The target was the mannitol-specific phosphotransferase enzyme IIA component from Spiroplasma.

Target sequence: MKLKEENIFLNIDLKNKEEVFEFLEEKLISLNLGNKEFIESMKSRDKKASVALGNYLALPHCEYEFSKKIKKSNLIIIKLKEKLIWDGSEILFVICLISSNDEQMDILANIGISFSDDDEVLNLFNTVKDAKQIIEFIEEED

Starting minibinder: QKKKKKLKESIKKFLRALLYFLKKAYKEFKKEAEEEGDEEVVELAEDFIEQAIKVIFKEKRKLR

Predicted starting complex, target first:
Amino acid sequence: MKLKEENIFLNIDLKNKEEVFEFLEEKLISLNLGNKEFIESMKSRDKKASVALGNYLALPHCEYEFSKKIKKSNLIIIKLKEKLIWDGSEILFVICLISSNDEQMDILANIGISFSDDDEVLNLFNTVKDAKQIIEFIEEED
Amino acid sequence: QKKKKKLKESIKKFLRALLYFLKKAYKEFKKEAEEEGDEEVVELAEDFIEQAIKVIFKEKRKLR
Repeated sequence: MKLKEENIFLNIDLKNKEEVFEFLEEKLISLNLGNKEFIESMKSRDKKASVALGNYLALPHCEYEFSKKIKKSNLIIIKLKEKLIWDGSEILFVICLISSNDEQMDILANIGISFSDDDEVLNLFNTVKDAKQIIEFIEEED
Repeated sequence: QKKKKKLKESIKKFLRALLYFLKKAYKEFKKEAEEEGDEEVVELAEDFIEQAIKVIFKEKRKLR
């Protein structure tokens, strides 16, 4: 799976997770990556166990049964303008995972490894100027 | 400062190793569970991987 610059959005001003899901719905539709049912599945999944993983990262993804319908994996990445509180956690990046059930856990784990150093995540947030820097951060493992 | 960097590298290596084995076990478990029609257990295994990440993110902050 390749990260695409067109799926990466910088300095987006969102106040809470409800606004994040609204933004994601708009982008999923405009990018032809999903529909309203996909968003509803992600909201349902977040209610079962918060997708705010820590280290300033929220990782919205759909329920297992919905993931069986997805054939091609994509990411939508949001670098927020300002921190957002998601279920008590400070969030600076939102990574929406659009993935088949065969790839979902692999991709989720790799992103978790990339975001494992909170000082590096904060530094990325404070210095990032373009989407390529985010792609490098995720695709480069130490 | 070197000690903090070395600790962070060790935590990252541990997380990478842990997730590698969990993903491998998950894939084998998922294959068998789907063949038996017991997909509810697959969802449980997915939750476990996510919780492992959350725990390591939380515990790392305590070590600082």

Every structure and binding outcome here is a prediction from modelling, and none was measured.

## Binder change E43Q

E43Q removed the charge from a glutamate in the binder's second helix that rested against the target's Y64. It was expected to weaken the complex relative to the parent, meaning the best design so far. The variant had no reliable pose, so contacts could not explain the loss, and the starting design stayed.

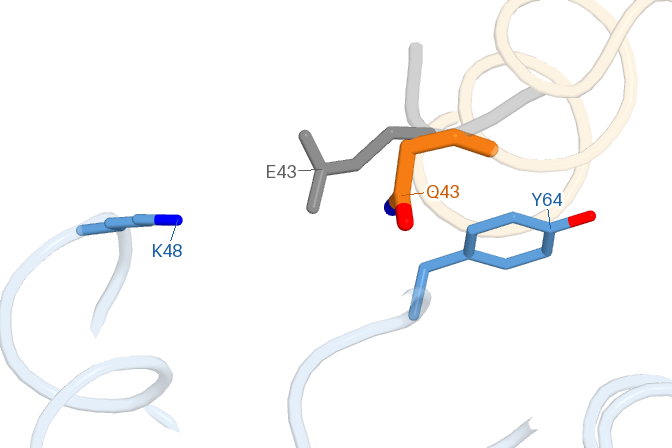
E43Q near the target's K48 and Y64, with the old side chain in gray, the new one in orange and target residues in blue. Only one of the repeated predictions is pictured each time, with dashes for its possible hydrogen bonds; only those that persist from model to model count as bonds in the text.

## Binder change K27F

K27F replaced a first-helix lysine that formed a salt bridge with the target's D106. The parent was predicted to remain the better binder. The new ring lay against the target's D102 and D106, and these acids probably preferred a polar partner.

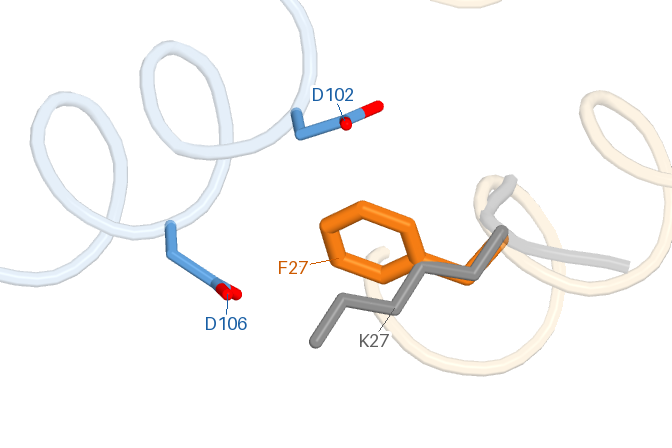
K27F beside the target's D102 and D106.

## Binder change F57S

F57S shrank a second-helix residue nestled among the target's L53, G54, N55, G112, F115 and S116. With the parent as the baseline, predicted affinity fell sharply. No dependable pose emerged, but serine was probably much too small to fill that pocket.

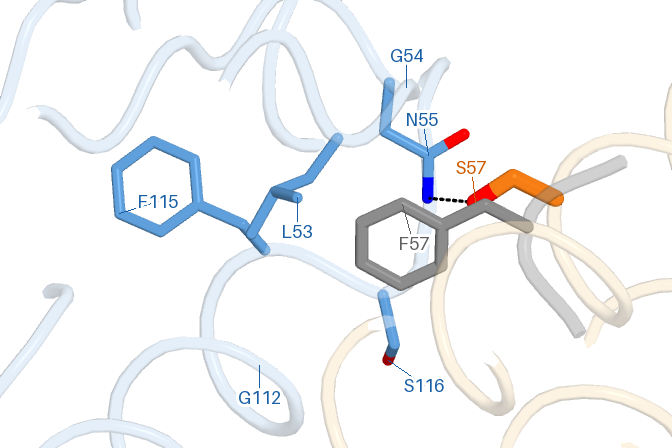
F57S among the target's L53, G54, N55, G112, F115 and S116.

## Binder changes E9M, I49L and K54E

The binder's E9 had no lasting contact, I49 touched the target's M105, and K54 lay against the target's L53 while hydrogen bonding to the backbone of its S50. The modelled result was a large loss of binding. The pose was uncertain, and no single change could be blamed.

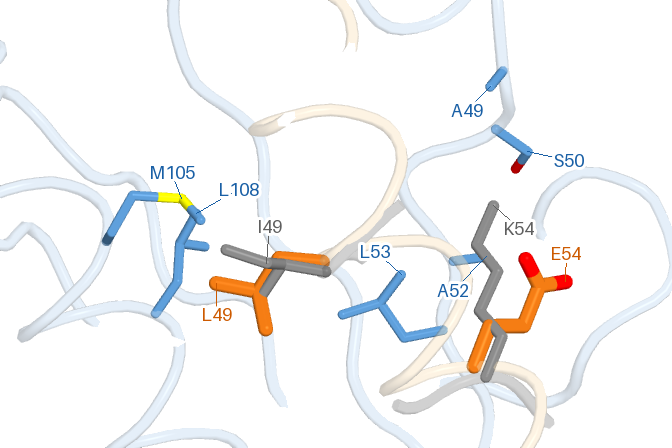
K54E and I49L with the target's S50, L53 and M105.

## Binder changes K8S, K12Y and K27E

Of these first-helix lysines, K8 paired with the target's D117 and D119, K12 only grazed its I113 and S116, and K27 paired with its D106. Carrying all three changes, the design was predicted to bind far more weakly than the parent. It lacked a convincing pose, though stripping positive charge from a helix facing acidic residues was a plausible cause.

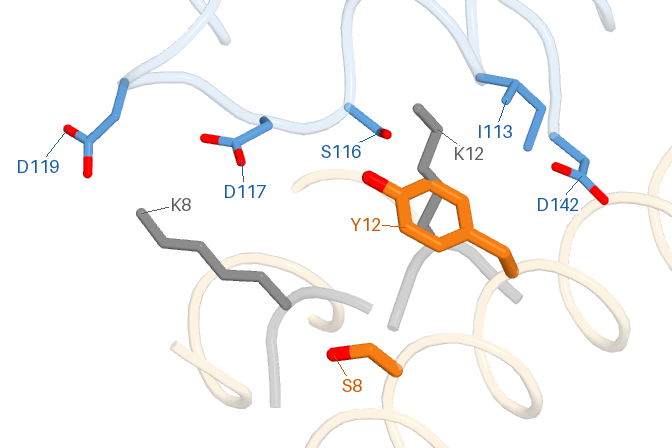
K12Y and K8S near the target's I113, S116, D117 and D119.

## Binder change D47I

D47I put a hydrophobic side chain in place of a second-helix aspartate that formed a salt bridge with the target's R45. For this variant, binding was expected to be much stronger than the parent's, and it became the new parent.

I47 settled against the target's R45 and A49, while the binder's E43 gained contact with the target's E63 and a hydrogen bond to the backbone of its Y64. Covering alanine and the nonpolar stem of arginine was probably worth more than an exposed charge pair. Isoleucine also tends to suit a helix better than aspartate does.

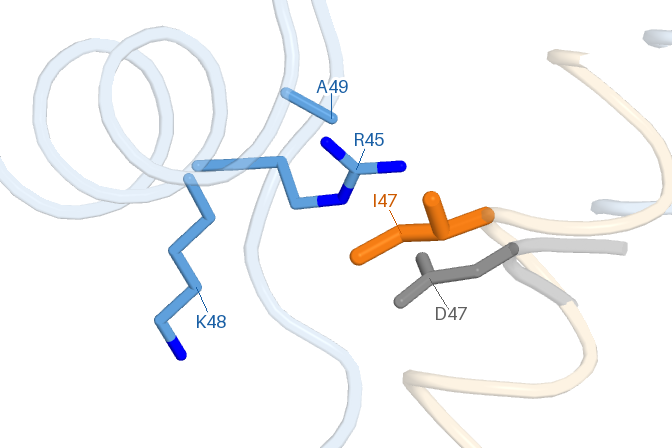
D47I beside the target's R45, K48 and A49.

## Binder changes K12R, K23L and K27H

In the parent, the binder's K12 touched the target's I113. K23 lay against the target's D106 and A109, and both K23 and K27 formed salt bridges with that aspartate. Together the changes were expected to strengthen the complex, and all were carried forward.

R12 kept the contact with I113 and added a salt bridge to the target's E120. L23 extended its packing to the target's M105, while H27 hydrogen bonded to D106. The set seemed to improve nonpolar coverage while leaving the aspartate a polar partner, though no change was tested alone.

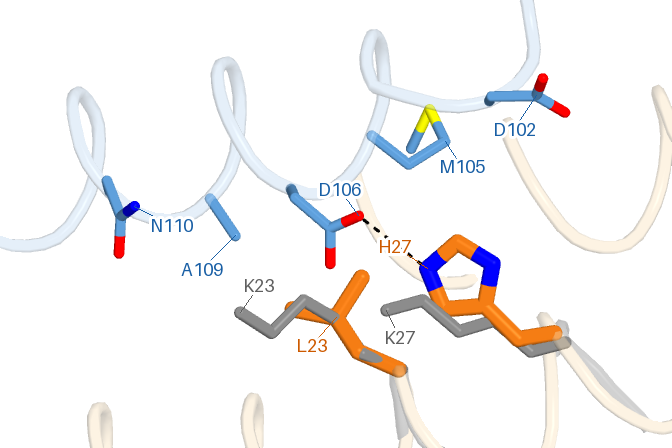
K23L and K27H near the target's M105, D106 and A109.

## Binder change F57L

F57L exchanged the ring in the pocket between the target's L53 and F115 for a branched hydrophobic group. The parent was predicted to be the better binder by a wide margin. L57 still touched the target's L53, G54, N55 and S116 but no longer reached G112 or F115. Hydrophobicity alone was apparently insufficient without the ring's size and shape.

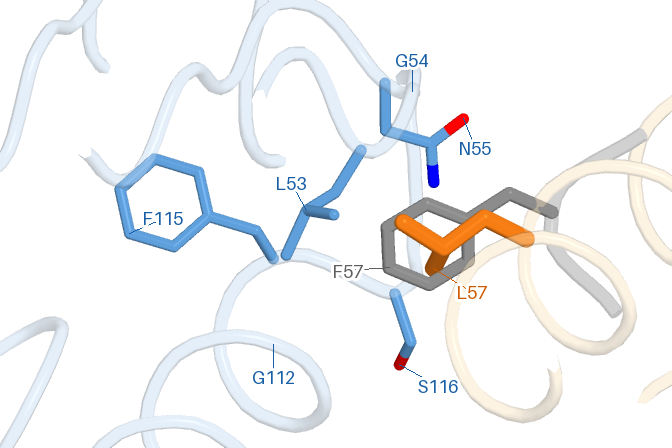
F57L with the target's L53, G54, N55, G112, F115 and S116.

## Binder changes Y26M, K54Q and R64G

The binder's Y26 leaned on the target's M105, K54 contacted its S50 and L53, and the terminal R64 paired with its D118 and D119. Relative to the parent, the changes greatly lowered predicted affinity. With no trustworthy pose, the damage could not be traced to a particular site.

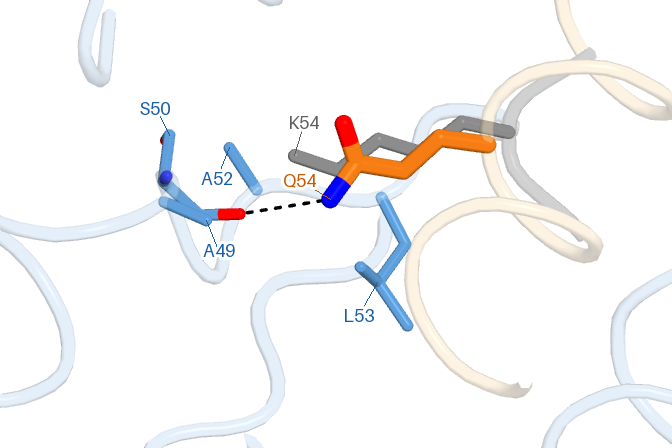
K54Q near the target's A49, S50, A52 and L53.

## Binder changes E39Y, V42I and E43D

All three original residues touched the target's Y64. The binder's E39 also paired with the target's K68 and sat near its negatively charged E65, while E43 paired with its K48. The computed result was a large drop in binding.

Y39 and I42 both contacted Y64, but Y39 offered K68 a hydrogen bond in place of the salt bridge, and D43 no longer packed against the target's tyrosine. Either may have mattered, as may the loss of the salt bridge between the binder's K30 and the target's D102.

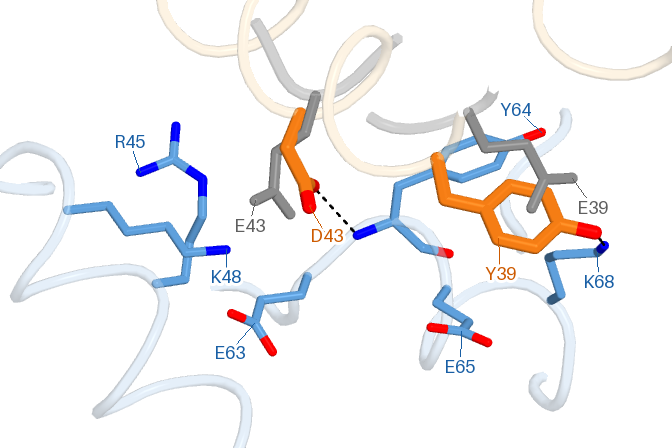
E43D and E39Y around the target's K48, Y64, E65 and K68.

## Binder changes L23F and I47P

The binder's L23 covered the target's M105, D106 and A109, and I47 rested on its R45 and A49. With both changes, the design was predicted to be a much weaker binder than the parent. No pose was reliable. Proline probably disrupted the second helix, although crowding by the larger phenylalanine could have contributed.

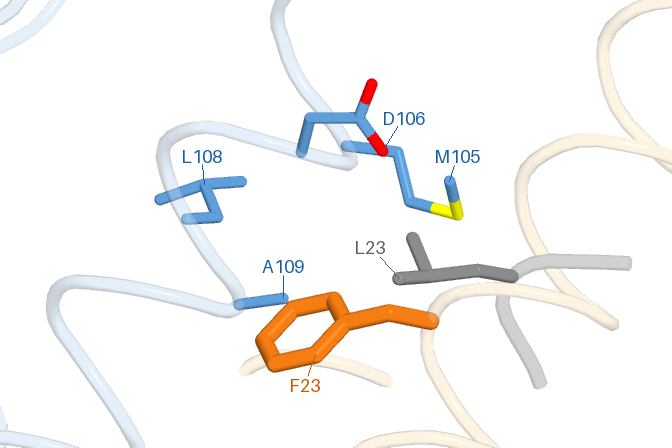
L23F facing the target's M105, D106, L108 and A109.

## Binder change E43D

On its own, E43D shortened a side chain that paired with the target's K48, packed against its Y64 and hydrogen bonded to that tyrosine's backbone. Binding was expected to be weaker than the parent's. D43 kept the salt bridge and hydrogen bond, but both it and the binder's E46 lost their packing on Y64. Together with E43Q, this suggested that glutamate's length and charge both mattered.

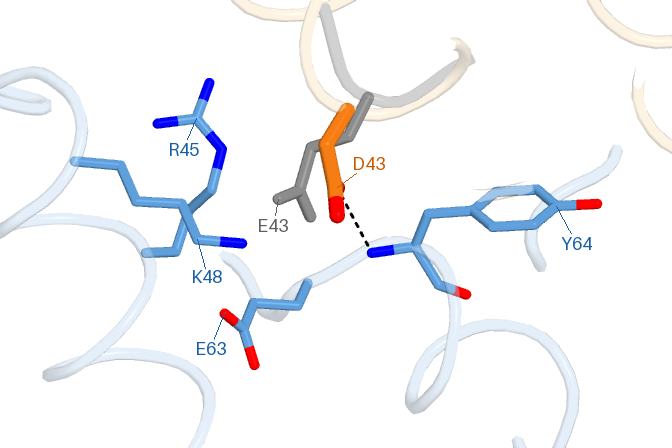
E43D near the target's R45, K48, E63 and Y64.

## Binder change F57M

F57M placed a flexible chain where the ring had spanned the pocket from the target's L53 to F115. It was expected to weaken the complex greatly. M57 reached the target's L53, N55 and G112 but missed G54, F115 and S116. Like leucine, it seemed unable to replace a broad, flat surface.

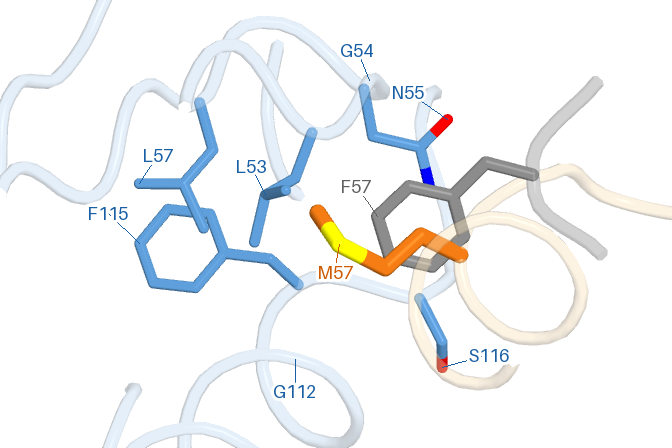
F57M among the target's L53, G54, N55, G112, F115 and S116.

## Binder changes K30H and F57S

The binder's K30 touched the target's Y64 and paired with its D102, while F57 occupied the pocket beside the target's F115. The parent was predicted to bind far better, and the variant's pose was unresolved. F57S alone had already been very costly, so this revealed little about K30H.

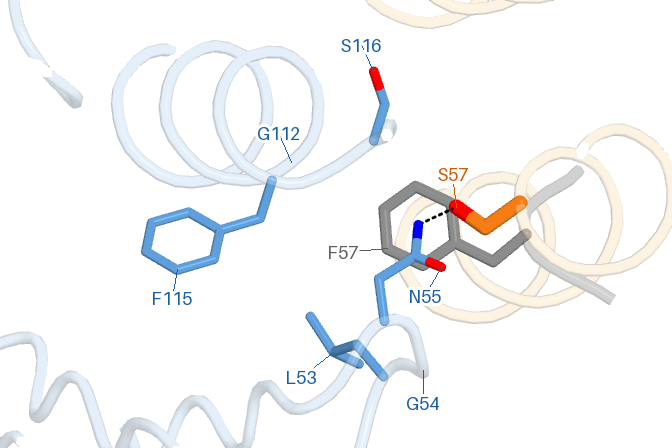
F57S near the target's L53, G112, F115 and S116.

## Binder changes R16K, F57H and E59T

The binder's R16 lay against the target's I113 and paired with its E141, F57 filled the pocket, and E59 had no persistent contact. Against the parent, the set lowered predicted affinity.

H57 touched the same pocket residues as phenylalanine and added hydrogen bonds to the backbone of the target's L53, G54 and G112. K16 lost the E141 salt bridge but hydrogen bonded to the backbone of the target's D142, and T59 stayed out of contact. The decline was milder than with the earlier replacements of F57, hinting that a flat ring helped, though the accompanying changes blurred the comparison.

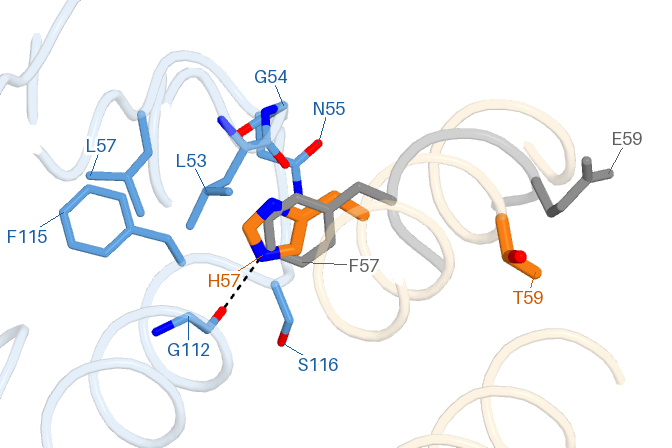
F57H and E59T with the target's L53, G54, G112 and F115.

## Binder changes E34K, E39L and K54W

The binder's E34 hydrogen bonded to the target's Y64 and N101, E39 contacted its Y64 and K68, and K54 met its S50 and L53. The modelled outcome was a steep loss of binding. Charge reversal, a missing salt bridge and added bulk were all possible causes, and there was no credible pose to distinguish them.

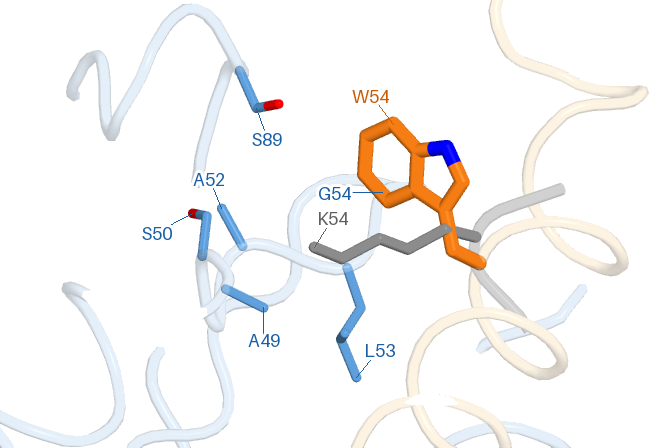
K54W near the target's S50, A52, L53 and G54.

## Binder change F57R

F57R introduced a positive charge where the ring had rested among the target's L53, G112, F115 and their neighbors. Carrying it, the design was predicted to bind far less well than the parent. Its placement was uncertain, but an uncharged pocket would probably offer little compensation for burying arginine.

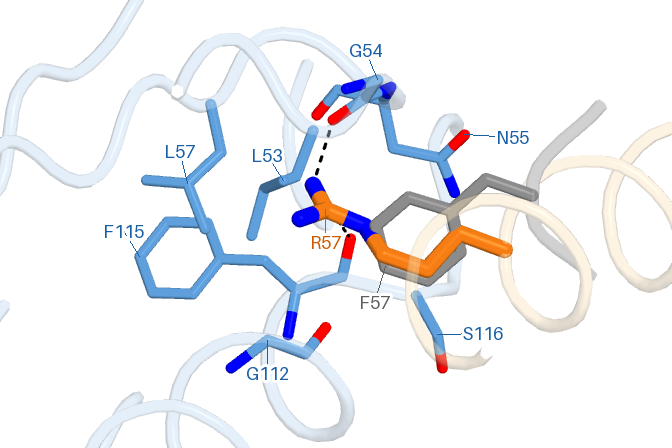
F57R with the target's L53, N55, G112, F115 and S116.

## Binder changes L18I and E50M

The binder's L18 had no regular contact with the target. E50, in the second helix, paired with the target's R45, hydrogen bonded to its H61 and touched its L108. Binding was expected to be stronger than the parent's, and both changes were kept.

M50 packed against the target's L53, H61 and L108, while the binder's E46 took over the polar bonds to R45 and H61. Methionine probably suited the leucines better, with a neighbor supplying the charge. I18 remained out of contact, but an indirect contribution could not be excluded.

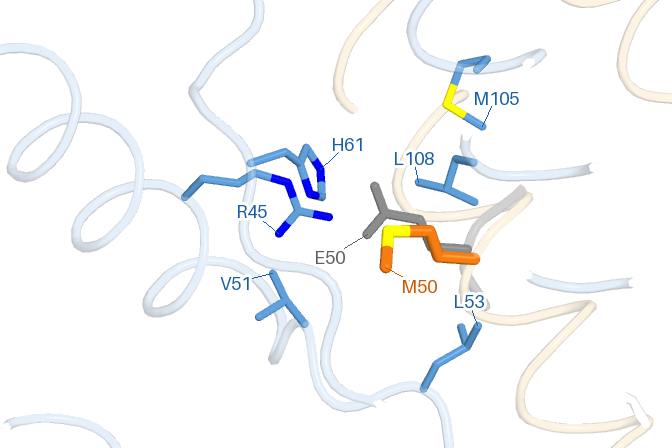
E50M among the target's R45, L53, H61 and L108.

## Binder changes R16K, G37K and K60I

The binder's R16 contacted the target's I113 and E141, G37 sat in a loop without steady contacts, and K60 paired with the target's D117 and D118. These changes were expected to weaken the complex substantially, so the parent stayed.

K16 shifted to the target's S116 and D117, K37 found no partner, and I60 touched only S116. The binder's R12 also lost its packing on I113. Losing charge pairs and shifting the first helix's contacts may both have hurt.

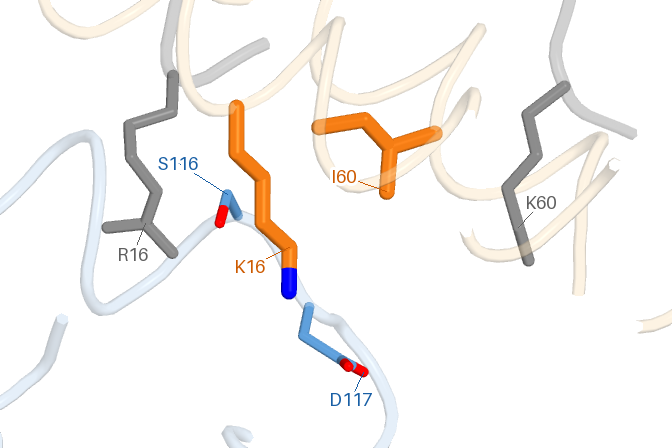
R16K and K60I near the target's S116 and D117, with the old binder laid onto the new pose.

## The final design

The best design carried K12R, L18I, K23L, K27H, D47I and E50M. It had a confidently modelled interface and was predicted to bind far better than the starting design.

Final sequence: QKKKKKLKESIRKFLRAILYFLLKAYHEFKKEAEEEGDEEVVELAEIFIMQAIKVIFKEKRKLR

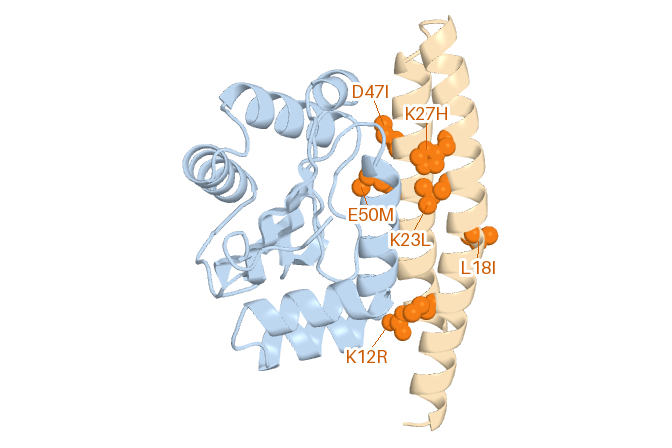
The whole final complex, with the target in pale blue, the binder in pale orange and side chains that differ from the start as orange spheres.

## What this target wants from a binder

The predictions favored a large, flat ring at binder position 57, in the pocket lined by the target's L53, G112 and F115. Phenylalanine did best. They also favored isoleucine at binder position 47, against the target's R45 and A49. The binder's L15, L19, L23, Y26, I49, M50 and I53 completed a largely nonpolar face over the target's L53, M105, L108, A109 and I113, though none was tested alone.

Around that face, the preferred design matched the target's polar groups. The binder's K8, R12, R16, K60, R61 and R64 met the acids at target positions 117 to 120 and 141, while its H27 and K30 partnered the target's D106 and D102. The binder's E39, E43 and E46 paired with the target's K68, K48 and R45, respectively, and its E34 and V42 helped surround the target's Y64.

The predictions argued against small, aliphatic or charged residues at binder position 57, a shorter or neutral side chain at 43, and phenylalanine at 27. Proline within a helix and removal of the outer charges also looked risky, although that evidence came from combined changes. Giving up a salt bridge was favored only where nonpolar packing grew in its place.